# Side-chain preferences of a minibinder against a bacterial 3-hydroxyacyl-CoA dehydrogenase C-terminal domain-containing protein

Target sequence: MPQNKQMASLIETKLSAALFRECLALVEDGIASPEDIDTVVKNTIGRRLAVGGPFEIWEQIGWDLVQTIAGELFKEISNSEEPMDLLRNRVNSGQLGVETGSGFYEWSKEDIVEIRQRFDGSGTEDSIGGVHQ

Starting minibinder, 93 residues: SRLRELFVKEGAVKIAHLMLGGISKEEIADIAADVYDEGPNSMKEASDRVRARLTRVVKERGIKANPKALRFIAAGLVLQLLIVDRRERRRRQ

In silico complex, binder last:
Amino acid sequence: MPQNKQMASLIETKLSAALFRECLALVEDGIASPEDIDTVVKNTIGRRLAVGGPFEIWEQIGWDLVQTIAGELFKEISNSEEPMDLLRNRVNSGQLGVETGSGFYEWSKEDIVEIRQRFDGSGTEDSIGGVHQ
Amino acid sequence: SRLRELFVKEGAVKIAHLMLGGISKEEIADIAADVYDEGPNSMKEASDRVRARLTRVVKERGIKANPKALRFIAAGLVLQLLIVDRRERRRRQ
Repeated sequence: MPQNKQMASLIETKLSAALFRECLALVEDGIASPEDIDTVVKNTIGRRLAVGGPFEIWEQIGWDLVQTIAGELFKEISNSEEPMDLLRNRVNSGQLGVETGSGFYEWSKEDIVEIRQRFDGSGTEDSIGGVHQ
Repeated sequence: SRLRELFVKEGAVKIAHLMLGGISKEEIADIAADVYDEGPNSMKEASDRVRARLTRVVKERGIKANPKALRFIAAGLVLQLLIVDRRERRRRQ
């Protein structure tokens, strides 16, 4: 049983990093804003993942179609090994997020109260990293 | 068309509408459904046709759109249509 916690931690870390890297790449390439990405995730991928695991979802789609999709899209996703300049520039400018009142978003005191309440209400960490608004 | 009616409510259409302000959800769904009804030979061919039509509309209306974004929007629309179509066919069986 102890190995289950190590495996779960590794899965969570790798999946979170893959999601984060692709989100940054989308912003860096000018394809979507942080707001767009949060909206899309909350209304599409995030909703599906709340009710079914990725393999259950892919079973529903069908592996022949999934294979075709993967063949076209894997070459289009980021393989960056370093944080992008957009992240480094934010950190170097002291735009660290909620702590400093600005990051990729601007944070009013009302916004901070709302987001703390939203995440405090969970009580349990769910899979996909902390999200603001 | 029934496929269009089901498809227009899907997330891929909402996303396309959000990213391509100035094109309605109905127009986006029509473009993708029309291409799908033409019977393209592959997902890539369908996606290229949808992208071409979206590109024409954004140019005609002066909508600023990243060409990379148009490619992914078109692929997402075609994918969503394929999923909806396959799901609907299963329900009828």

The target was a bacterial 3-hydroxyacyl-CoA dehydrogenase C-terminal domain-containing protein, of which the sequence above may represent a single domain. The site was largely helical. One side comprised target D29, a loop carrying G30 and I31, and helical residues from D36 to R48. The other ran from target Q60 to E76, where the hydrophobic I61, L65, I69 and L73 lay among the acidic D64, E72 and E76.

All structures and binding outcomes described here were predicted computationally, and none was measured. Each design carried one replacement in the binder and was compared with the parent sequence, meaning the best design up to that point.

## 1. F72H

The model output for F72H indicated impaired binding to the target. In the parent sequence, F72 on binder helix 5 rested against target L73 and E76, whereas the histidine design could not be placed with confidence. Histidine is smaller and more polar than phenylalanine, suggesting that this position needed a hydrophobic surface. The replacement was dropped.

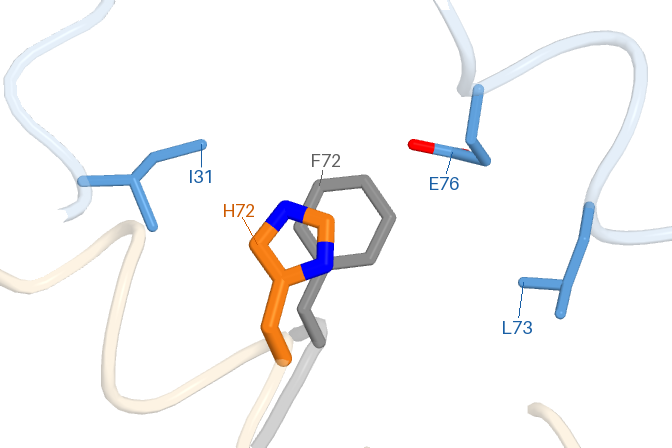
F72H beside target I31, L73 and E76, with the old side chain in gray, the new one in orange and target residues in blue. In every panel, a dashed line is a polar contact in that particular model; the text counts only contacts that most of the models share.

## 2. N66Y

Swapping in N66Y was predicted to give a weaker binder, so asparagine was retained. N66, in a binder loop, had donated a hydrogen bond to the backbone of target D29. No reliable pose emerged with tyrosine, whose hydroxyl probably lay too far from the main chain to stand in for the short amide.

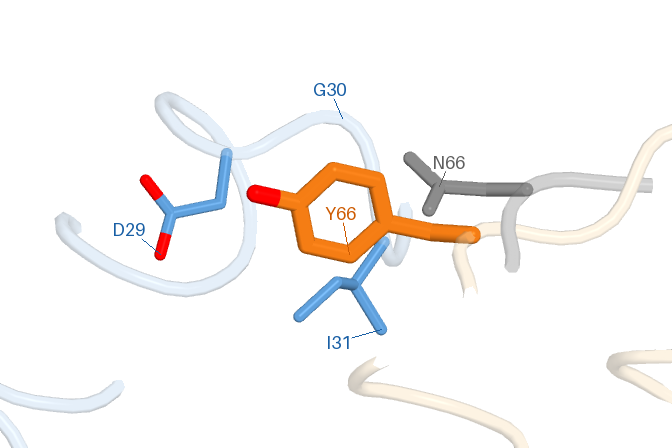
N66Y with target D29, G30 and I31.

## 3. R71F

For R71F, predicted binding was about unchanged relative to the parent sequence. R71 on binder helix 5 had formed a salt bridge with target E76, while phenylalanine lay against target L73 and E76. The new packing may have compensated for the lost charge pair, but it offered no net advantage and was not carried forward.

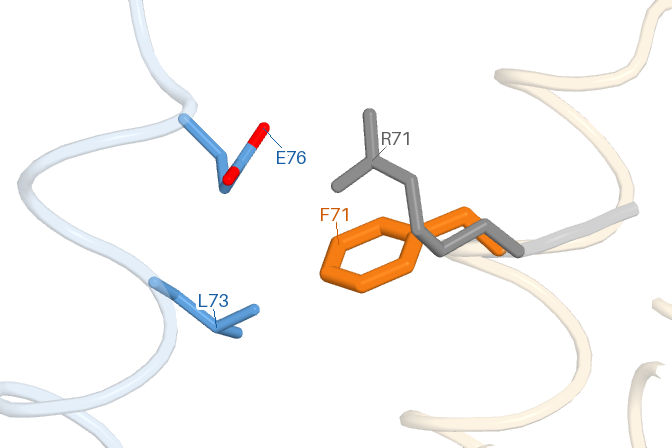
R71F alongside target L73 and E76.

## 4. I15L

Modelling of I15L returned essentially unaltered binding, and isoleucine stayed. I15 on binder helix 2 had contacted target V40 and T44. Leucine preserves its size and hydrophobicity, which could account for the result, although the pose of this design was too uncertain to show whether those contacts survived.

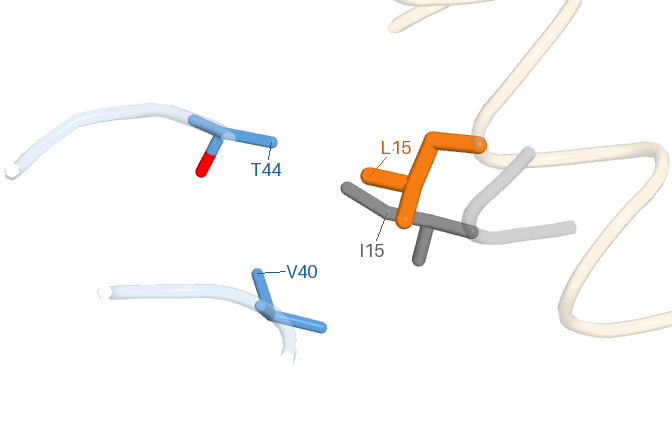
I15L near target V40 and T44.

## 5. N66S

Introducing N66S was expected to leave the binder weaker, and it was set aside. The model found no dependable arrangement to replace the one in which binder N66 bonded to the backbone of target D29. Serine can also donate a hydrogen bond but may have been too short. Together with the tyrosine result, this suggested that the reach and geometry of the amide mattered.

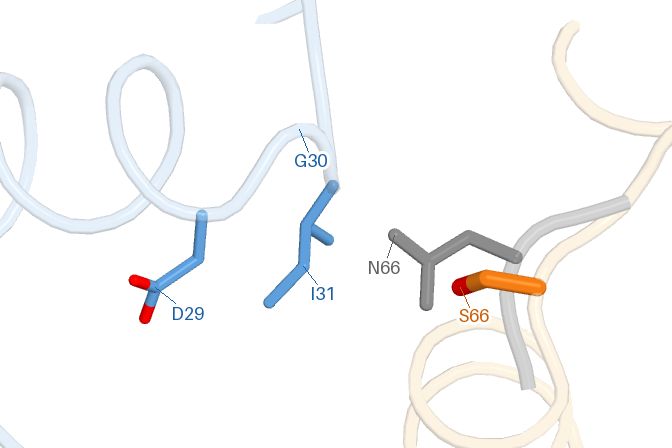
N66S laid onto the pose of the parent sequence, with target D29, G30 and I31.

## 6. K68L

With K68L, computed binding was weakened relative to the parent sequence, which was kept. K68 on binder helix 5 had leaned on target I31, but the leucine design lacked a trustworthy pose. Since leucine is chemically suited to an isoleucine neighbor, lysine probably supplied something more, such as length or a positive charge near target D29.

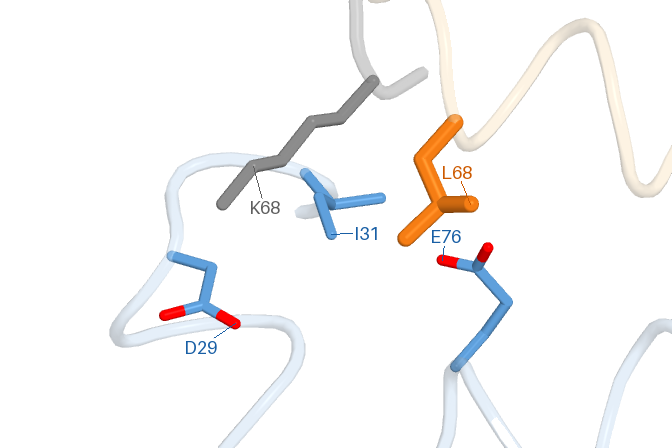
K68L with target D29, I31 and E76.

## 7. G11D

The model output for G11D indicated improved binding to the target. G11 on binder helix 2 had only grazed target T44. Aspartate packed against that threonine and formed a salt bridge with target R48, while binder M19 lost its contact with target I31 and binder M43 its contact with target T68. The new interactions apparently outweighed these losses, and replacing glycine may also have steadied the helix. G11D entered the parent sequence.

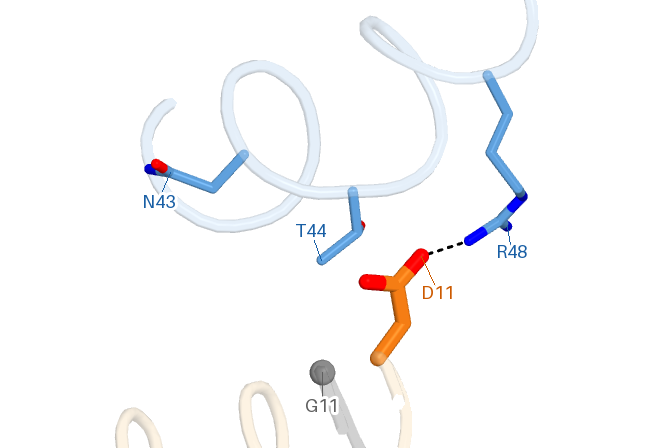
G11D beside target N43, T44 and R48.

## 8. L18T

Swapping in L18T was predicted to give an about equally good binder. L18 on binder helix 2 had rested on target T39, which the shorter threonine scarcely reached. Elsewhere, binder D11 gained a salt bridge with target R47. These changes may have offset each other, or both may have been minor. The replacement was not adopted.

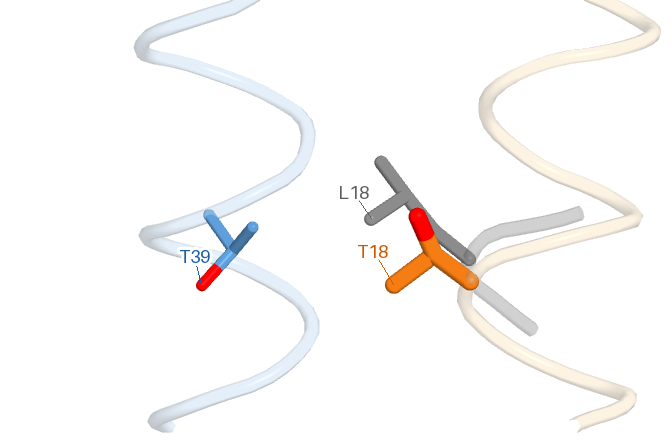
L18T next to target T39.

## 9. D11K

For D11K, the prediction was weaker binding than that of the parent sequence. Binder D11 had touched target T44 and paired with target R48, whereas the lysine design had no well-defined placement. Reversing the charge probably turned attraction to the arginine into repulsion, consistent with the earlier benefit of aspartate over glycine. D11 was retained.

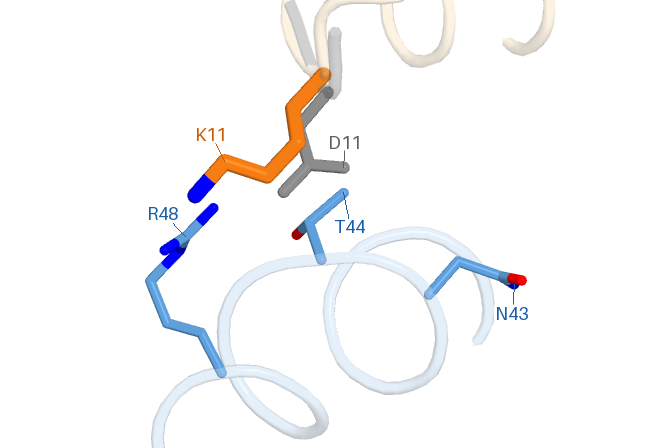
D11K with target N43, T44 and R48.

## 10. F72Y

Modelling of F72Y showed little change in binding, and it was not carried forward. In the current parent sequence, binder F72 contacted target I31 and E76. Tyrosine lay against target L73 and E76 and hydrogen-bonded to the latter. Unlike histidine, it preserved the large nonpolar ring, which may explain why it was tolerated, but the added bond brought no evident gain.

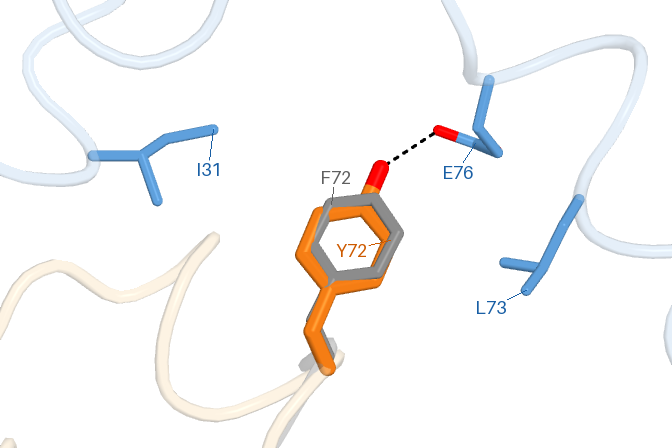
F72Y among target I31, L73 and E76.

## 11. N66F

Introducing N66F was expected to leave the binder far weaker, and it was rejected. Binder N66 had by now been hydrogen-bonded to the backbone of target G30, and the phenylalanine design could not be reliably positioned. A bulky ring with no hydrogen-bond donor probably suited this backbone poorly. As with tyrosine and serine, the result pointed to a specific need for asparagine's amide.

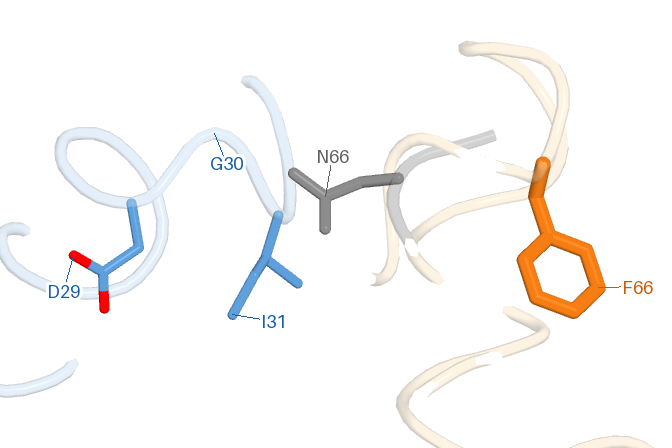
N66F laid onto the pose of the parent sequence, with target D29, G30 and I31.

## 12. K68H

With K68H, computed binding fell below that of the parent sequence, so lysine stayed. Binder K68 had again been in contact with target I31, while the histidine design gave an uncertain pose. Histidine is shorter and mostly uncharged at neutral pH, so it may, like leucine, have lacked the reach and charge suited to this acidic neighborhood.

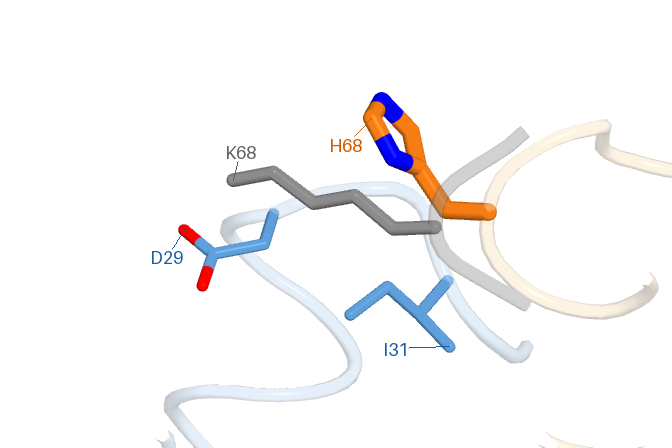
K68H near target D29 and I31.

## 13. L79A

The model output for L79A indicated stronger binding. On binder helix 5, alanine maintained the contact that leucine had made with target I69. In addition, binder M19 regained target I31, and binder M43 settled against target T68 and I69. Leucine may therefore have been oversized, holding neighboring side chains away from the target. L79A joined G11D in the parent sequence.

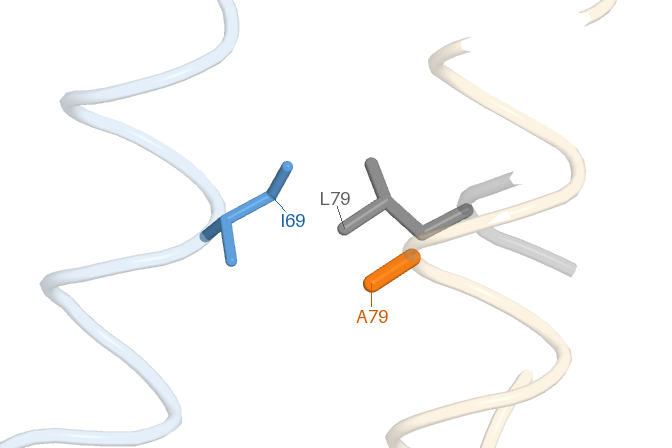
L79A beside target I69.

## 14. M43S

Swapping in M43S was predicted to give a much weaker binder. M43 on binder helix 4 had extended across target T68, I69 and E72. Serine offered only a hydrogen bond to target E72, and binder M19 lost contact with target I31. A small polar group was apparently a poor substitute for this broad packing, and methionine was kept.

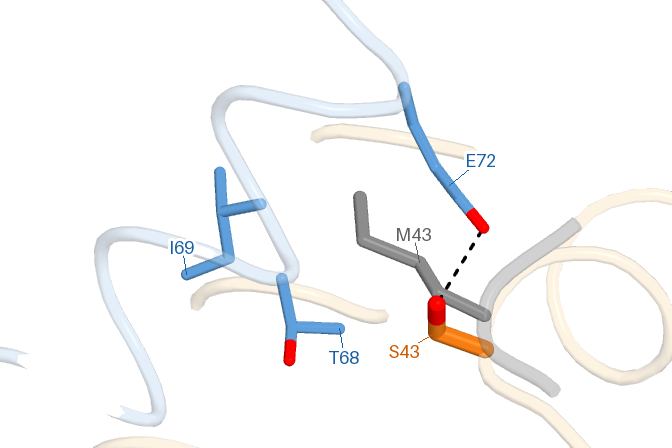
M43S with target T68, I69 and E72.

## 15. A75M

For A75M, predicted binding was improved relative to the parent sequence. A75 on binder helix 5 had hardly reached target L73, whereas methionine packed against target E72, L73 and E76. Binder L82 also gained contact with target L65. The long, flexible side chain probably filled unused space over the leucine and the aliphatic parts of the glutamates. A75M was carried forward.

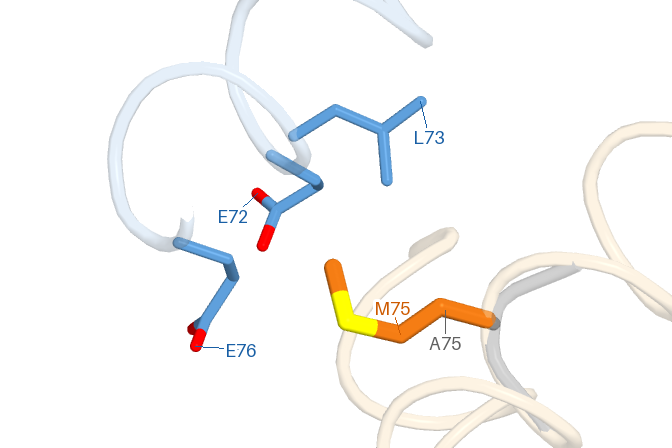
A75M among target E72, L73 and E76.

## 16. F72L

Modelling of F72L returned improved binding, and the replacement was added to the parent sequence. At binder position 72, both phenylalanine and leucine contacted target I31 and E76, so the contacts did not explain the gain. Considered with the histidine and tyrosine designs, the result suggested that hydrophobicity mattered here and that an aromatic ring was unnecessary.

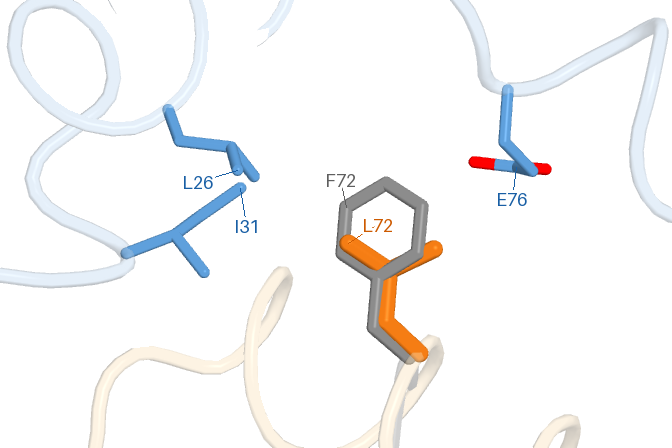
F72L with target L26, I31 and E76.

## 17. L18K

Introducing L18K was expected to leave the binder about as strong as before, and it was not adopted. In this parent sequence, binder L18 only skimmed target D36, T39 and V40. Lysine made marginal contact with target D36, without a salt bridge. Its tolerance of both threonine and lysine suggested that position 18 was peripheral.

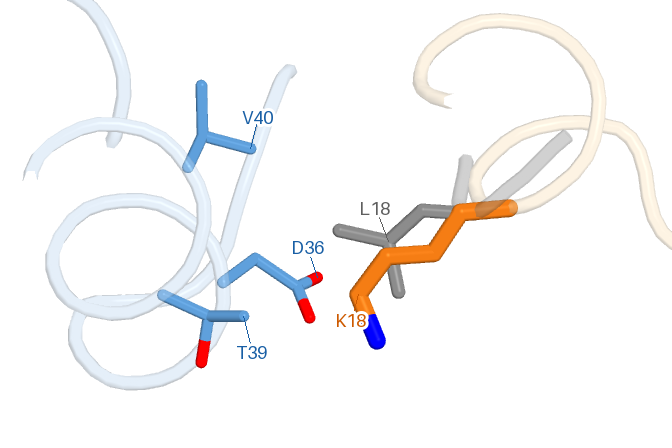
L18K near target D36, T39 and V40.

## The resulting design and the preferences of the target

The best design overall was G11D+F72L+A75M+A79 in composition, reached by the replacements G11D+L79A+A75M+F72L. Its predicted binding was far better than that of the starting minibinder, and its interface was modelled with confidence.

Final sequence: SRLRELFVKEDAVKIAHLMLGGISKEEIADIAADVYDEGPNSMKEASDRVRARLTRVVKERGIKANPKALRLIAMGLVAQLLIVDRRERRRRQ

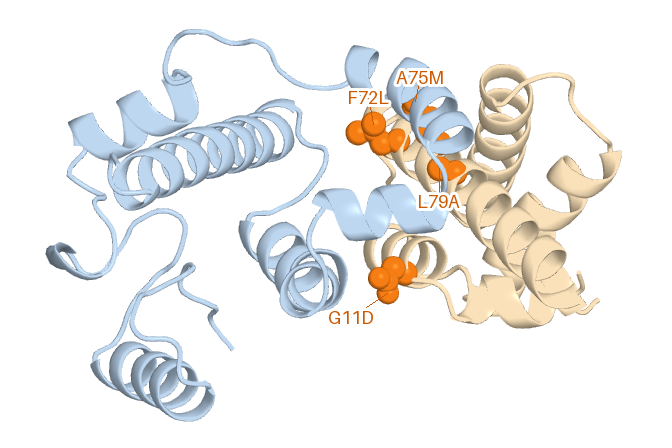
The whole final complex, with the target in pale blue, the binder in pale orange and the side chains that differ from the start as orange spheres.

The predictions favored a hydrophobic center with carefully matched side-chain sizes. On the binder, this meant methionine at 43 across target T68, I69 and E72, methionine at 75 over target L73, a small alanine at 79 against target I69, and leucine at 72 beside target I31. Further packing came from binder I15 on target V40 and T44, binder M19 and A69 on target I31, binder L82 on target L65, and binder I83 on target I61 and I69. Of these supporting positions, only 15 was varied.

Around this center, the predictions favored complementary polar groups: binder D11 opposite target R48, binder N66 bonded to the backbone of target D29 and G30, and binder K68, which in the final model lay on target I31 and formed a salt bridge with target D29. Binder R86 paired with target D64 and binder R90 bonded to the backbone of target Q60, although neither was tested. Binder positions 18 and 71 tolerated the alternatives tried.

The predictions disfavored lysine at binder position 11, serine at 43, serine or an aromatic ring at 66, leucine or histidine at 68, and histidine at 72. The largest computed penalties came from exchanging the packing of binder M43 for serine and the amide of binder N66 for phenylalanine.